Substitutions in a minibinder directed at an SRPBCC family protein

The target is an SRPBCC family protein, and the sequence used here may represent a single domain of it. The site combines a helix, neighbouring strands and adjoining loops, and is largely hydrophobic with several charged side chains.

Target sequence: MADRTSSSITIEADRAEIMAVIADLESYPSWASGIREVTVEETGPDGRASRARLTFDGGPFSDTVGLAYQWDGDEQVRWELVDKGSVVTGLHGSYRLAPVDGGTEVTYELAVDVRVPMIGMVRRKAEKRIIDSALKGLKRRVEG

Starting binder, 64 residues: DEIDLDNVTDKDKDNFVEEIREVFRDEEDEEENKRFEKAFLKQAYGDKDKEDFRKFVIFMRLLQ

Structure prediction before any mutation:
């Protein structure tokens, strides 16, 4: 049973503007904390990535994974790991975008598995930090 | 400042613990800080081989 960590932020933009930033995967290294490189490997009929390779930045260390993406218009995107890294062995995530007064509520949900036993509280705290950093970075990228 | 992950020392573990304590500190919730620190110390200093510690460091660093 995979526990998922989630959090939300309100971004002062419509869903299409936000999803355009989310879908521009190869620009992630310029603004998304912790992403060193992204290569889109396959594109679906909507022109958005269906497969991508991401390299996570751990300073002197890195890990590269392959991800499969599924897009539902500007309402949701989901991804899951299909090529394991040396440390990251499972990954499920999603952004869900809902209109609210004054903008869009963006909910980020994440579950990460690694090739080492981890105490659950440590894993959840790490996931929450990833989520919070990603949401803050996305807000800054969209609104700035 | 860099850890040699093929040859982790006790000092490397101590330095890493101090790094993570500061990075994950919630200034508004000291009870959560205490619970996290207890769990994190158990994870970092538990009876594991050095390869498990190596992977743990890499994972926690990917959060920057």
């Amino acid at each position: 049973m995979a526990d998922r960590t989630s959090s939300s932020i309100t971004i002062e933009a419509d869903r299409a503007e936000i999803m355009a930033v989310i879908a521009d995967l190869e620009s992630y290294p310029s603004w998304a904390s912790g992403i060193r490189e992204v290569t889109v490997e396959e594109t679906g009929p909507d022109g958005r990535a269906s497969r991508a390779r991401l390299t996570f930045d751990g300073g002197p260390f890195s890990d590269t994974v392959g991800l499969a993406y599924q897009w539902d218009g500007d309402e949701q995107v989901r991804w899951e790991l299909v090529d394991k890294g040396s440390v990251v062995t499972g990954l499920h995530g999603s952004y869900r975008l809902a209109p609210v007064d004054g903008g869009t509520e963006v909910t980020y949900e994440l579950a990460v598995d690694v090739r080492v036993p981890m105490i659950g509280m440590v894993r959840r705290k790490a996931e929450k930090r990833i989520i919070d950093s990603a949401l803050k970075g996305l807000k800054r990228r969209v609104e700035g | 400042d860099e850890i040699d992950l093929d040859n982790v020392t006790d000092k490397d573990k101590d330095n890493f613990v101090e790094e993570i304590r500061e990075v994950f500190r919630d200034e508004e919730d000291e009870e959560e800080n205490k619970r996290f620190e207890k769990a994190f110390l158990k994870q970092a200093y538990g009876d594991k081989d050095k390869e498990d510690f190596r992977k743990f460091v890499i994972f926690m660093r990917l959060l920057q």

All structures and binding effects described here are computed, and none has been measured. Each variant is built on the running best, initially the starting design, and compared with it.

The first variant pairs L5F with E32V and leaves predicted binding about unchanged. Binder Phe5 lies against target Phe61, as the leucine did. Val32 gives up the glutamate's salt bridge to target Lys125, but binder Asp26 forms one instead, which may compensate. Neither substitution is kept.

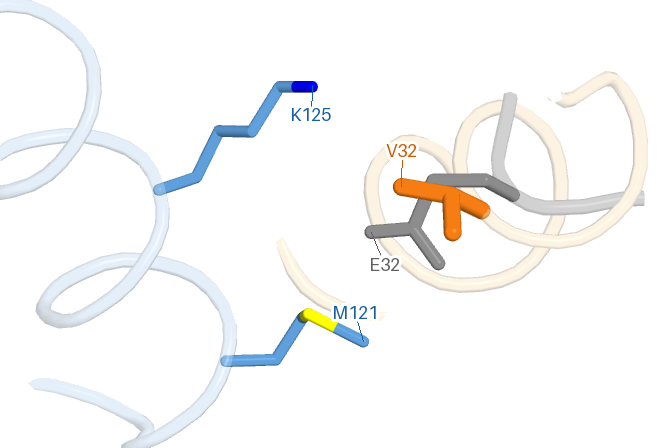
E32V near target Met121 and Lys125, with the old side chain gray, the new one orange and target residues blue. The close-ups each come from a single predicted structure, whose polar contacts are dashed; the discussion ignores those that don't recur across predictions.

With Q64K, predicted binding is improved. The binder's terminal glutamine only grazes target Ser33, whereas the lysine makes a backbone hydrogen bond to target Arg129. This may anchor the end of helix 3, although a backbone bond does not explain a preference for lysine. Q64K is carried forward.

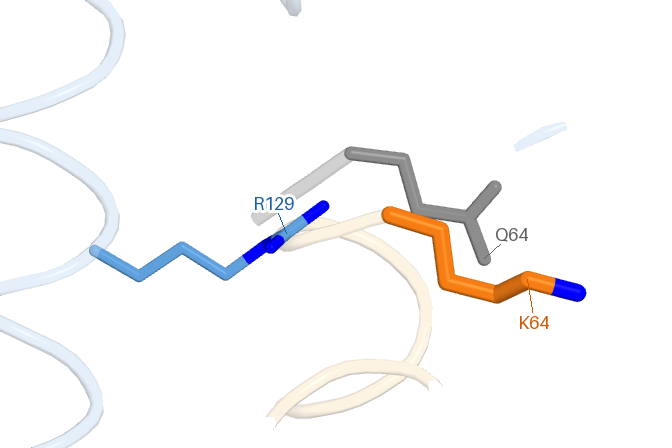
Q64K beside target Arg129.

L63V also comes out ahead in the prediction and is kept. In binder helix 3, valine preserves the leucine's packing against target Ala126 and Ile130 and its backbone hydrogen bond to Arg129, and now packs against that arginine too. The shorter side chain may fit the target helix more closely.

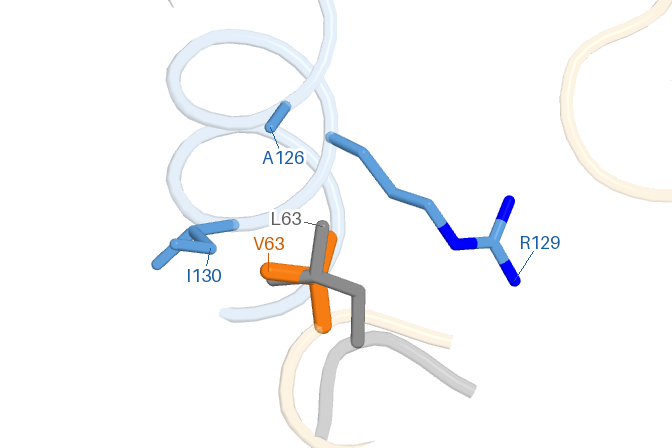
L63V with target Ala126, Arg129 and Ile130.

Predicted affinity falls sharply with M60S. Binder Met60, in helix 3, only brushes target Met118 and Val122, and serine makes no lasting contact. Such light contacts do not explain the size of the loss; methionine may support the binder's own core or helix.

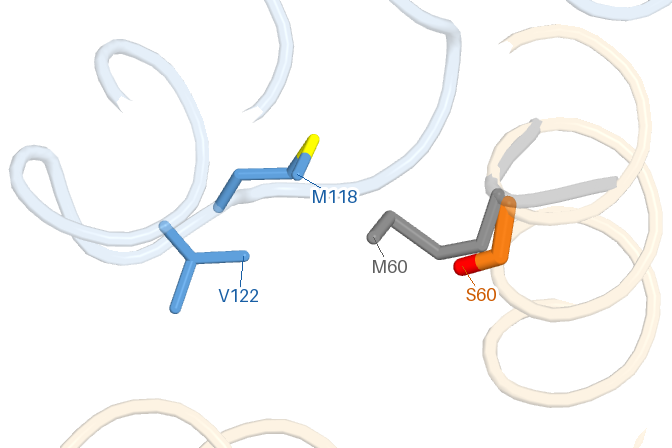
M60S near target Met118 and Val122.

F24E greatly reduces predicted binding. In binder helix 1, Phe24 rests against target Lys125, Ala126 and Arg129, while the glutamate variant cannot be placed reliably on the target. Despite its positive charges, this patch probably favors a nonpolar partner for the alanine and the aliphatic stems of its basic residues.

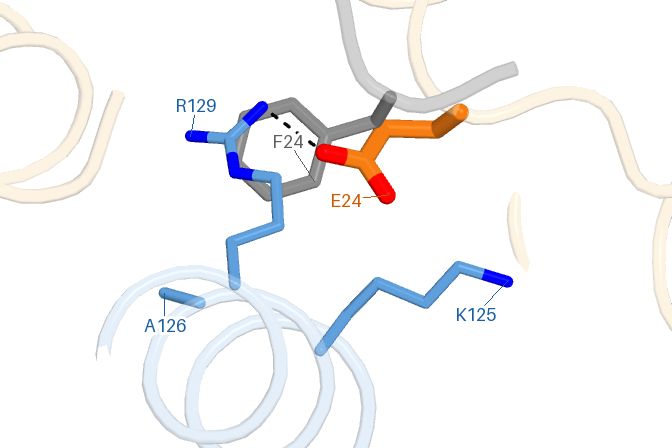
F24E with target Lys125, Ala126 and Arg129.

The F56H variant comes out behind in the prediction. Binder Phe56, in helix 3, contacts target Met118 and Val122, but histidine meets target Val116 instead, and binder Gln43 loses its hydrogen bond to the backbone of target Pro117. The smaller, more polar ring seems poorly suited to this hydrophobic surface.

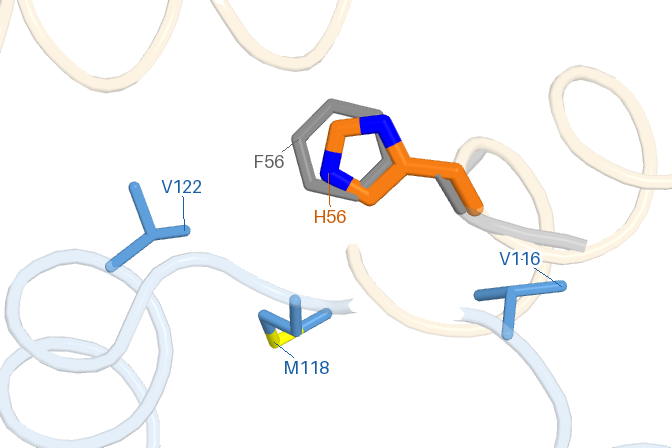
F56H with target Val116, Met118 and Val122.

Predicted binding is reduced by A39E, in binder helix 2. Glutamate keeps the alanine's contact with target Met121 and also reaches Ile119, while binder Phe56 loses target Val122. Placing a charge between nonpolar side chains may cost more than the added contact returns.

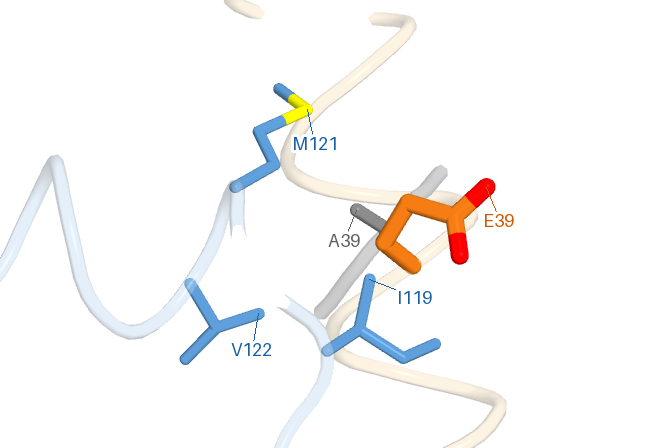
A39E near target Ile119, Met121 and Val122.

With F40M, predicted affinity rises, and the variant becomes the running best. Both side chains pack from binder helix 2 onto target Val122, but binder Met60 now does so as well. A flexible methionine may leave room for closer packing around the valine.

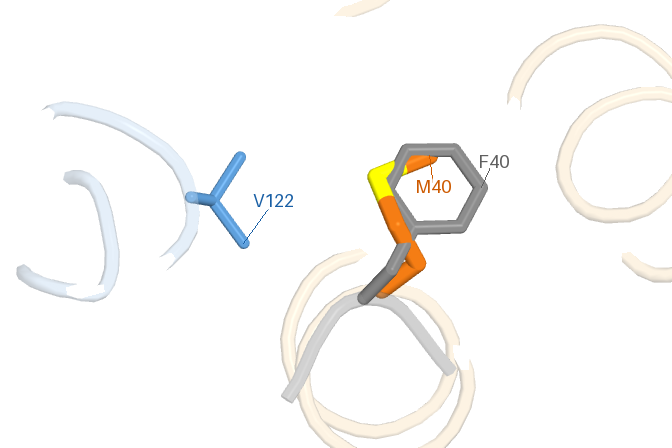
F40M beside target Val122.

K42V makes little difference to predicted binding and is not kept. Lysine and valine both contact target Ile119 from binder helix 2, which suggests that the charge contributes little here.

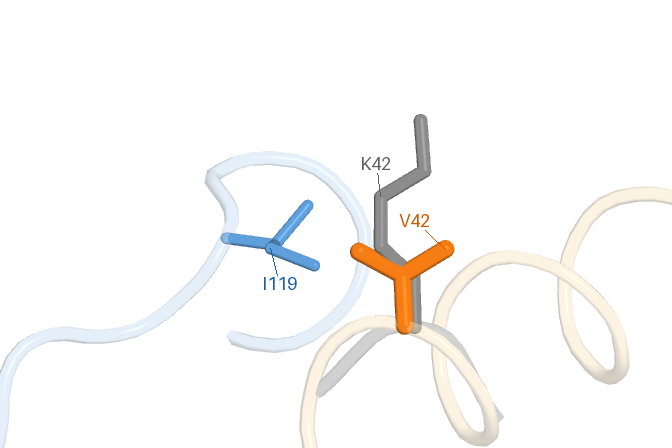
K42V beside target Ile119.

Together, F24M and F36V reduce predicted binding. Binder Met24 keeps target Lys125 and Arg129 and adds a backbone hydrogen bond to the lysine, but loses Ala126. In helix 2, binder Val36 retains target Lys125 and trades Val122 for Met121. Binder Phe56 and Met60 also lose target Val122. Thinner packing on the target helix is a plausible cause, though it cannot be assigned to either substitution.

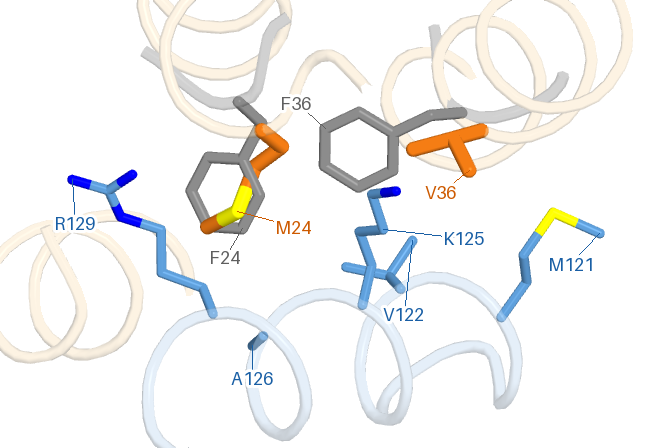
F24M and F36V with target Met121, Val122, Lys125, Ala126 and Arg129.

The combination of F36R and I58Y comes out far behind in the prediction. In the running best, binder Phe36 contacts target Val122 and Lys125, and binder Ile58 contacts target Phe61 and Val87. The variant has no dependable modelled placement, so a buried charge, a crowded tyrosine or both could be responsible.

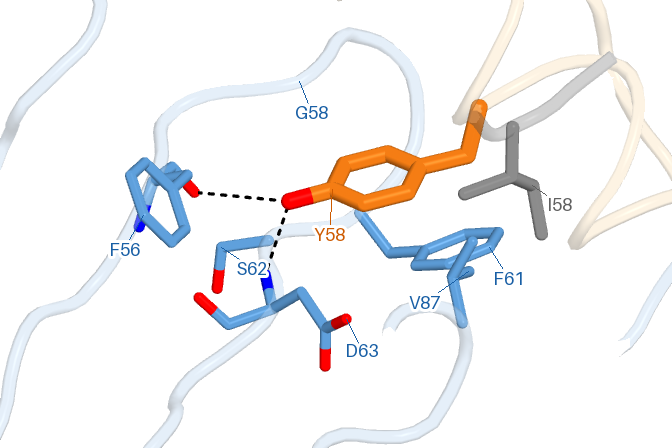
I58Y with target Phe56, Gly58, Phe61, Ser62, Asp63 and Val87.

Predicted binding is essentially unchanged by I58T, which is not retained. From binder helix 3, threonine reaches target Phe61 and Val87 just as isoleucine does. Their shared beta-branched shape may be enough at this position.

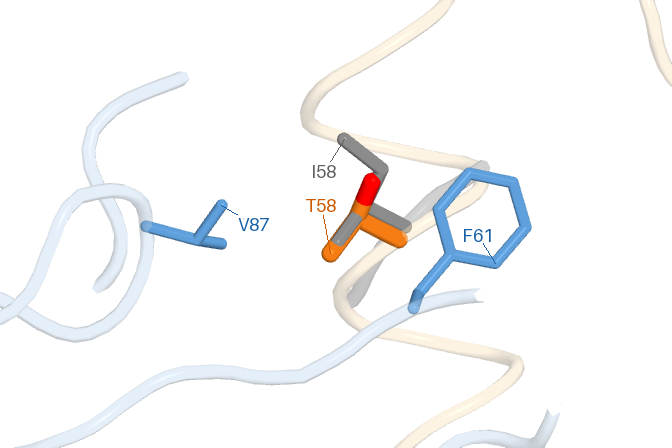
I58T with target Phe61 and Val87.

When V23A is combined with K55Y, predicted binding is improved, and both are carried forward. Binder Ala23 keeps the valine's backbone hydrogen bond to target Arg129. In helix 3, binder Tyr55 packs against target Arg115 and Val116 as lysine did, but without setting a positive charge beside the arginine. Relief of that repulsion may help, as may added packing by binder Gln43 and Met60, but neither substitution is tested alone.

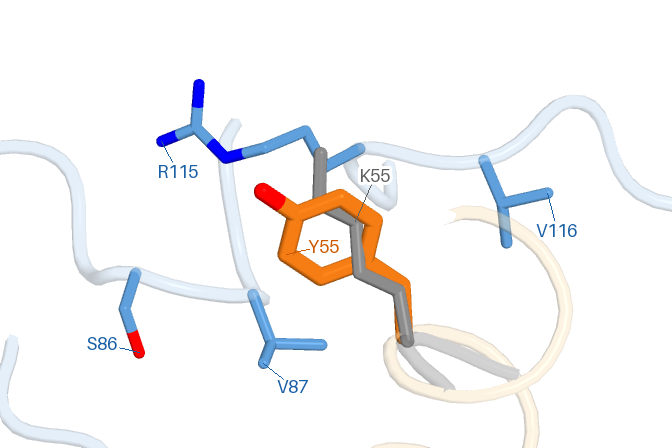
K55Y with target Ser86, Val87, Arg115 and Val116.

F24W comes out about level in the prediction, so binder Phe24 stays. Tryptophan covers the same target residues, Lys125, Ala126 and Arg129, suggesting that the patch accepts a larger aromatic ring without rewarding it.

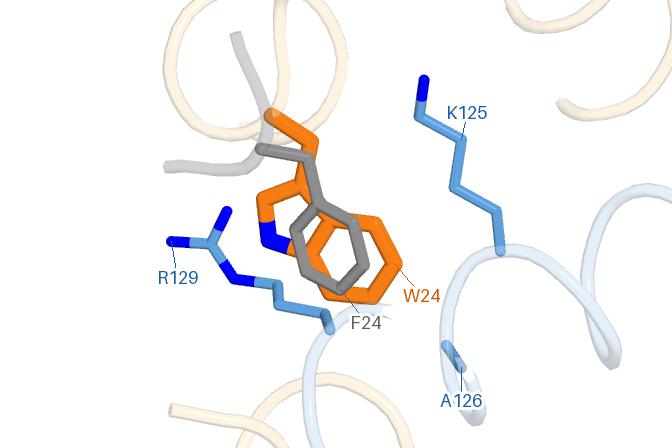
F24W with target Lys125, Ala126 and Arg129.

Predicted affinity falls with F59L. Binder Phe59, in helix 3, spans target Val112, Val114, Met118 and Ala126, whereas leucine reaches only Val114 and Met118. The ring's reach appears necessary to bridge the target's strand and helix.

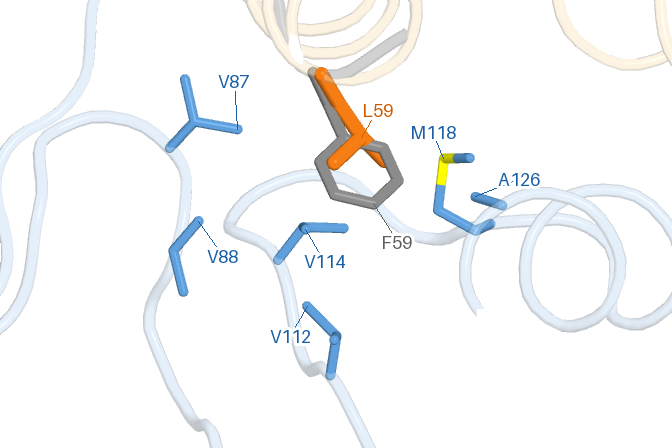
F59L with target Val87, Val88, Val112, Val114, Met118 and Ala126.

Pairing L5F with D47L improves predicted binding, and both loop substitutions are kept. Binder Leu47 settles against target Val116, which the aspartate only skimmed, and binder Phe56 joins it there. Binder Phe5 makes glancing contact with target Phe61, where leucine by now has no stable contact. The hydrophobic gain at position 47 seems the likelier cause, although it is not isolated.

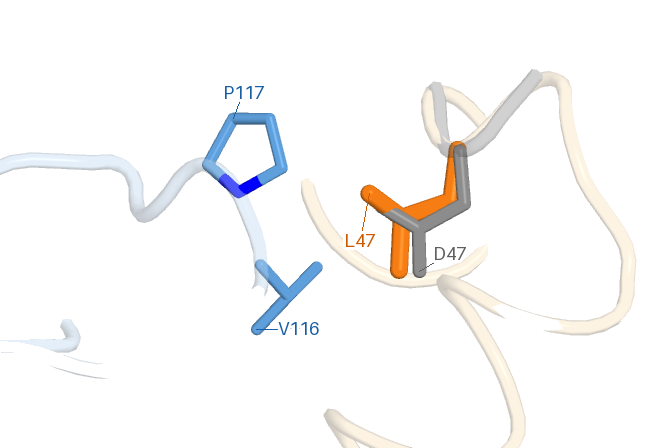
D47L near target Val116 and Pro117.

With F24W and V63H together, predicted affinity falls steeply. Binder Trp24 retains the phenylalanine's contacts. Binder His63 keeps target Ile130 and makes a backbone hydrogen bond to Arg129, but loses the valine's packing against target Ala126 and Arg129. Binder Phe56 also loses target Val122. Because F24W alone was neutral in an earlier background, the bulkier, polar histidine is the more probable cause.

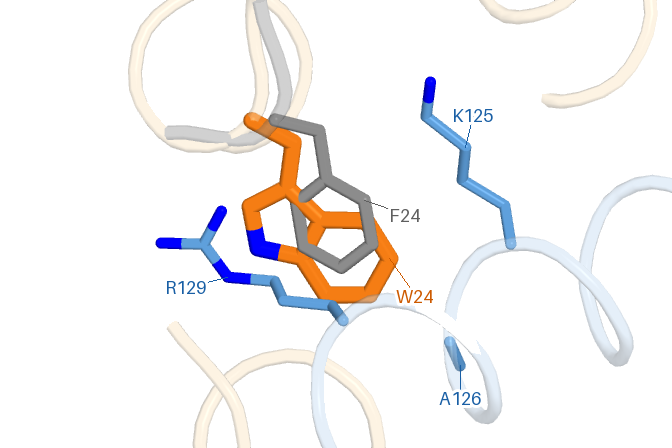
F24W beside target Lys125, Ala126 and Arg129.

The best design overall carries L5F, V23A, F40M, D47L, K55Y, L63V and Q64K. Its predicted binding is greatly improved over the start, and its interface is modelled with confidence.

Final sequence: DEIDFDNVTDKDKDNFVEEIREAFRDEEDEEENKRFEKAMLKQAYGLKDKEDFRYFVIFMRLVK

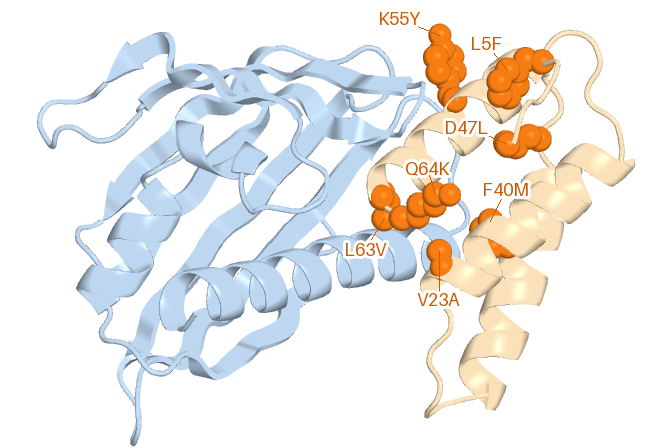
The final complex, with the target pale blue, the binder pale orange and side chains that differ from the start as orange spheres.

The predictions favor a binder that covers the target helix and its preceding loop with well-fitted nonpolar side chains. On the binder, this means an aromatic ring at position 24, phenylalanine at 56, 59 and probably 36, methionine at 40 and 60, and compact residues at 39 and 63, namely alanine and valine. Near target Arg115 and Val116, they appear to favor an uncharged tyrosine at binder position 55 and leucine at 47, although each arrives with another substitution. Polar contacts complete the modelled interface: binder Gln43 bonds to the target loop's backbone, binder Ala23 and Lys64 make backbone hydrogen bonds to target Arg129, and binder Glu32 forms an apparently replaceable salt bridge with target Lys125. Binder position 42 tolerates valine, and 58 tolerates threonine.

The predictions disfavor glutamate at binder position 24 or 39, histidine at 56 and probably 63, and shortening to leucine at 59 or serine at 60. They also disfavor both tested pairs that remove binder Phe36.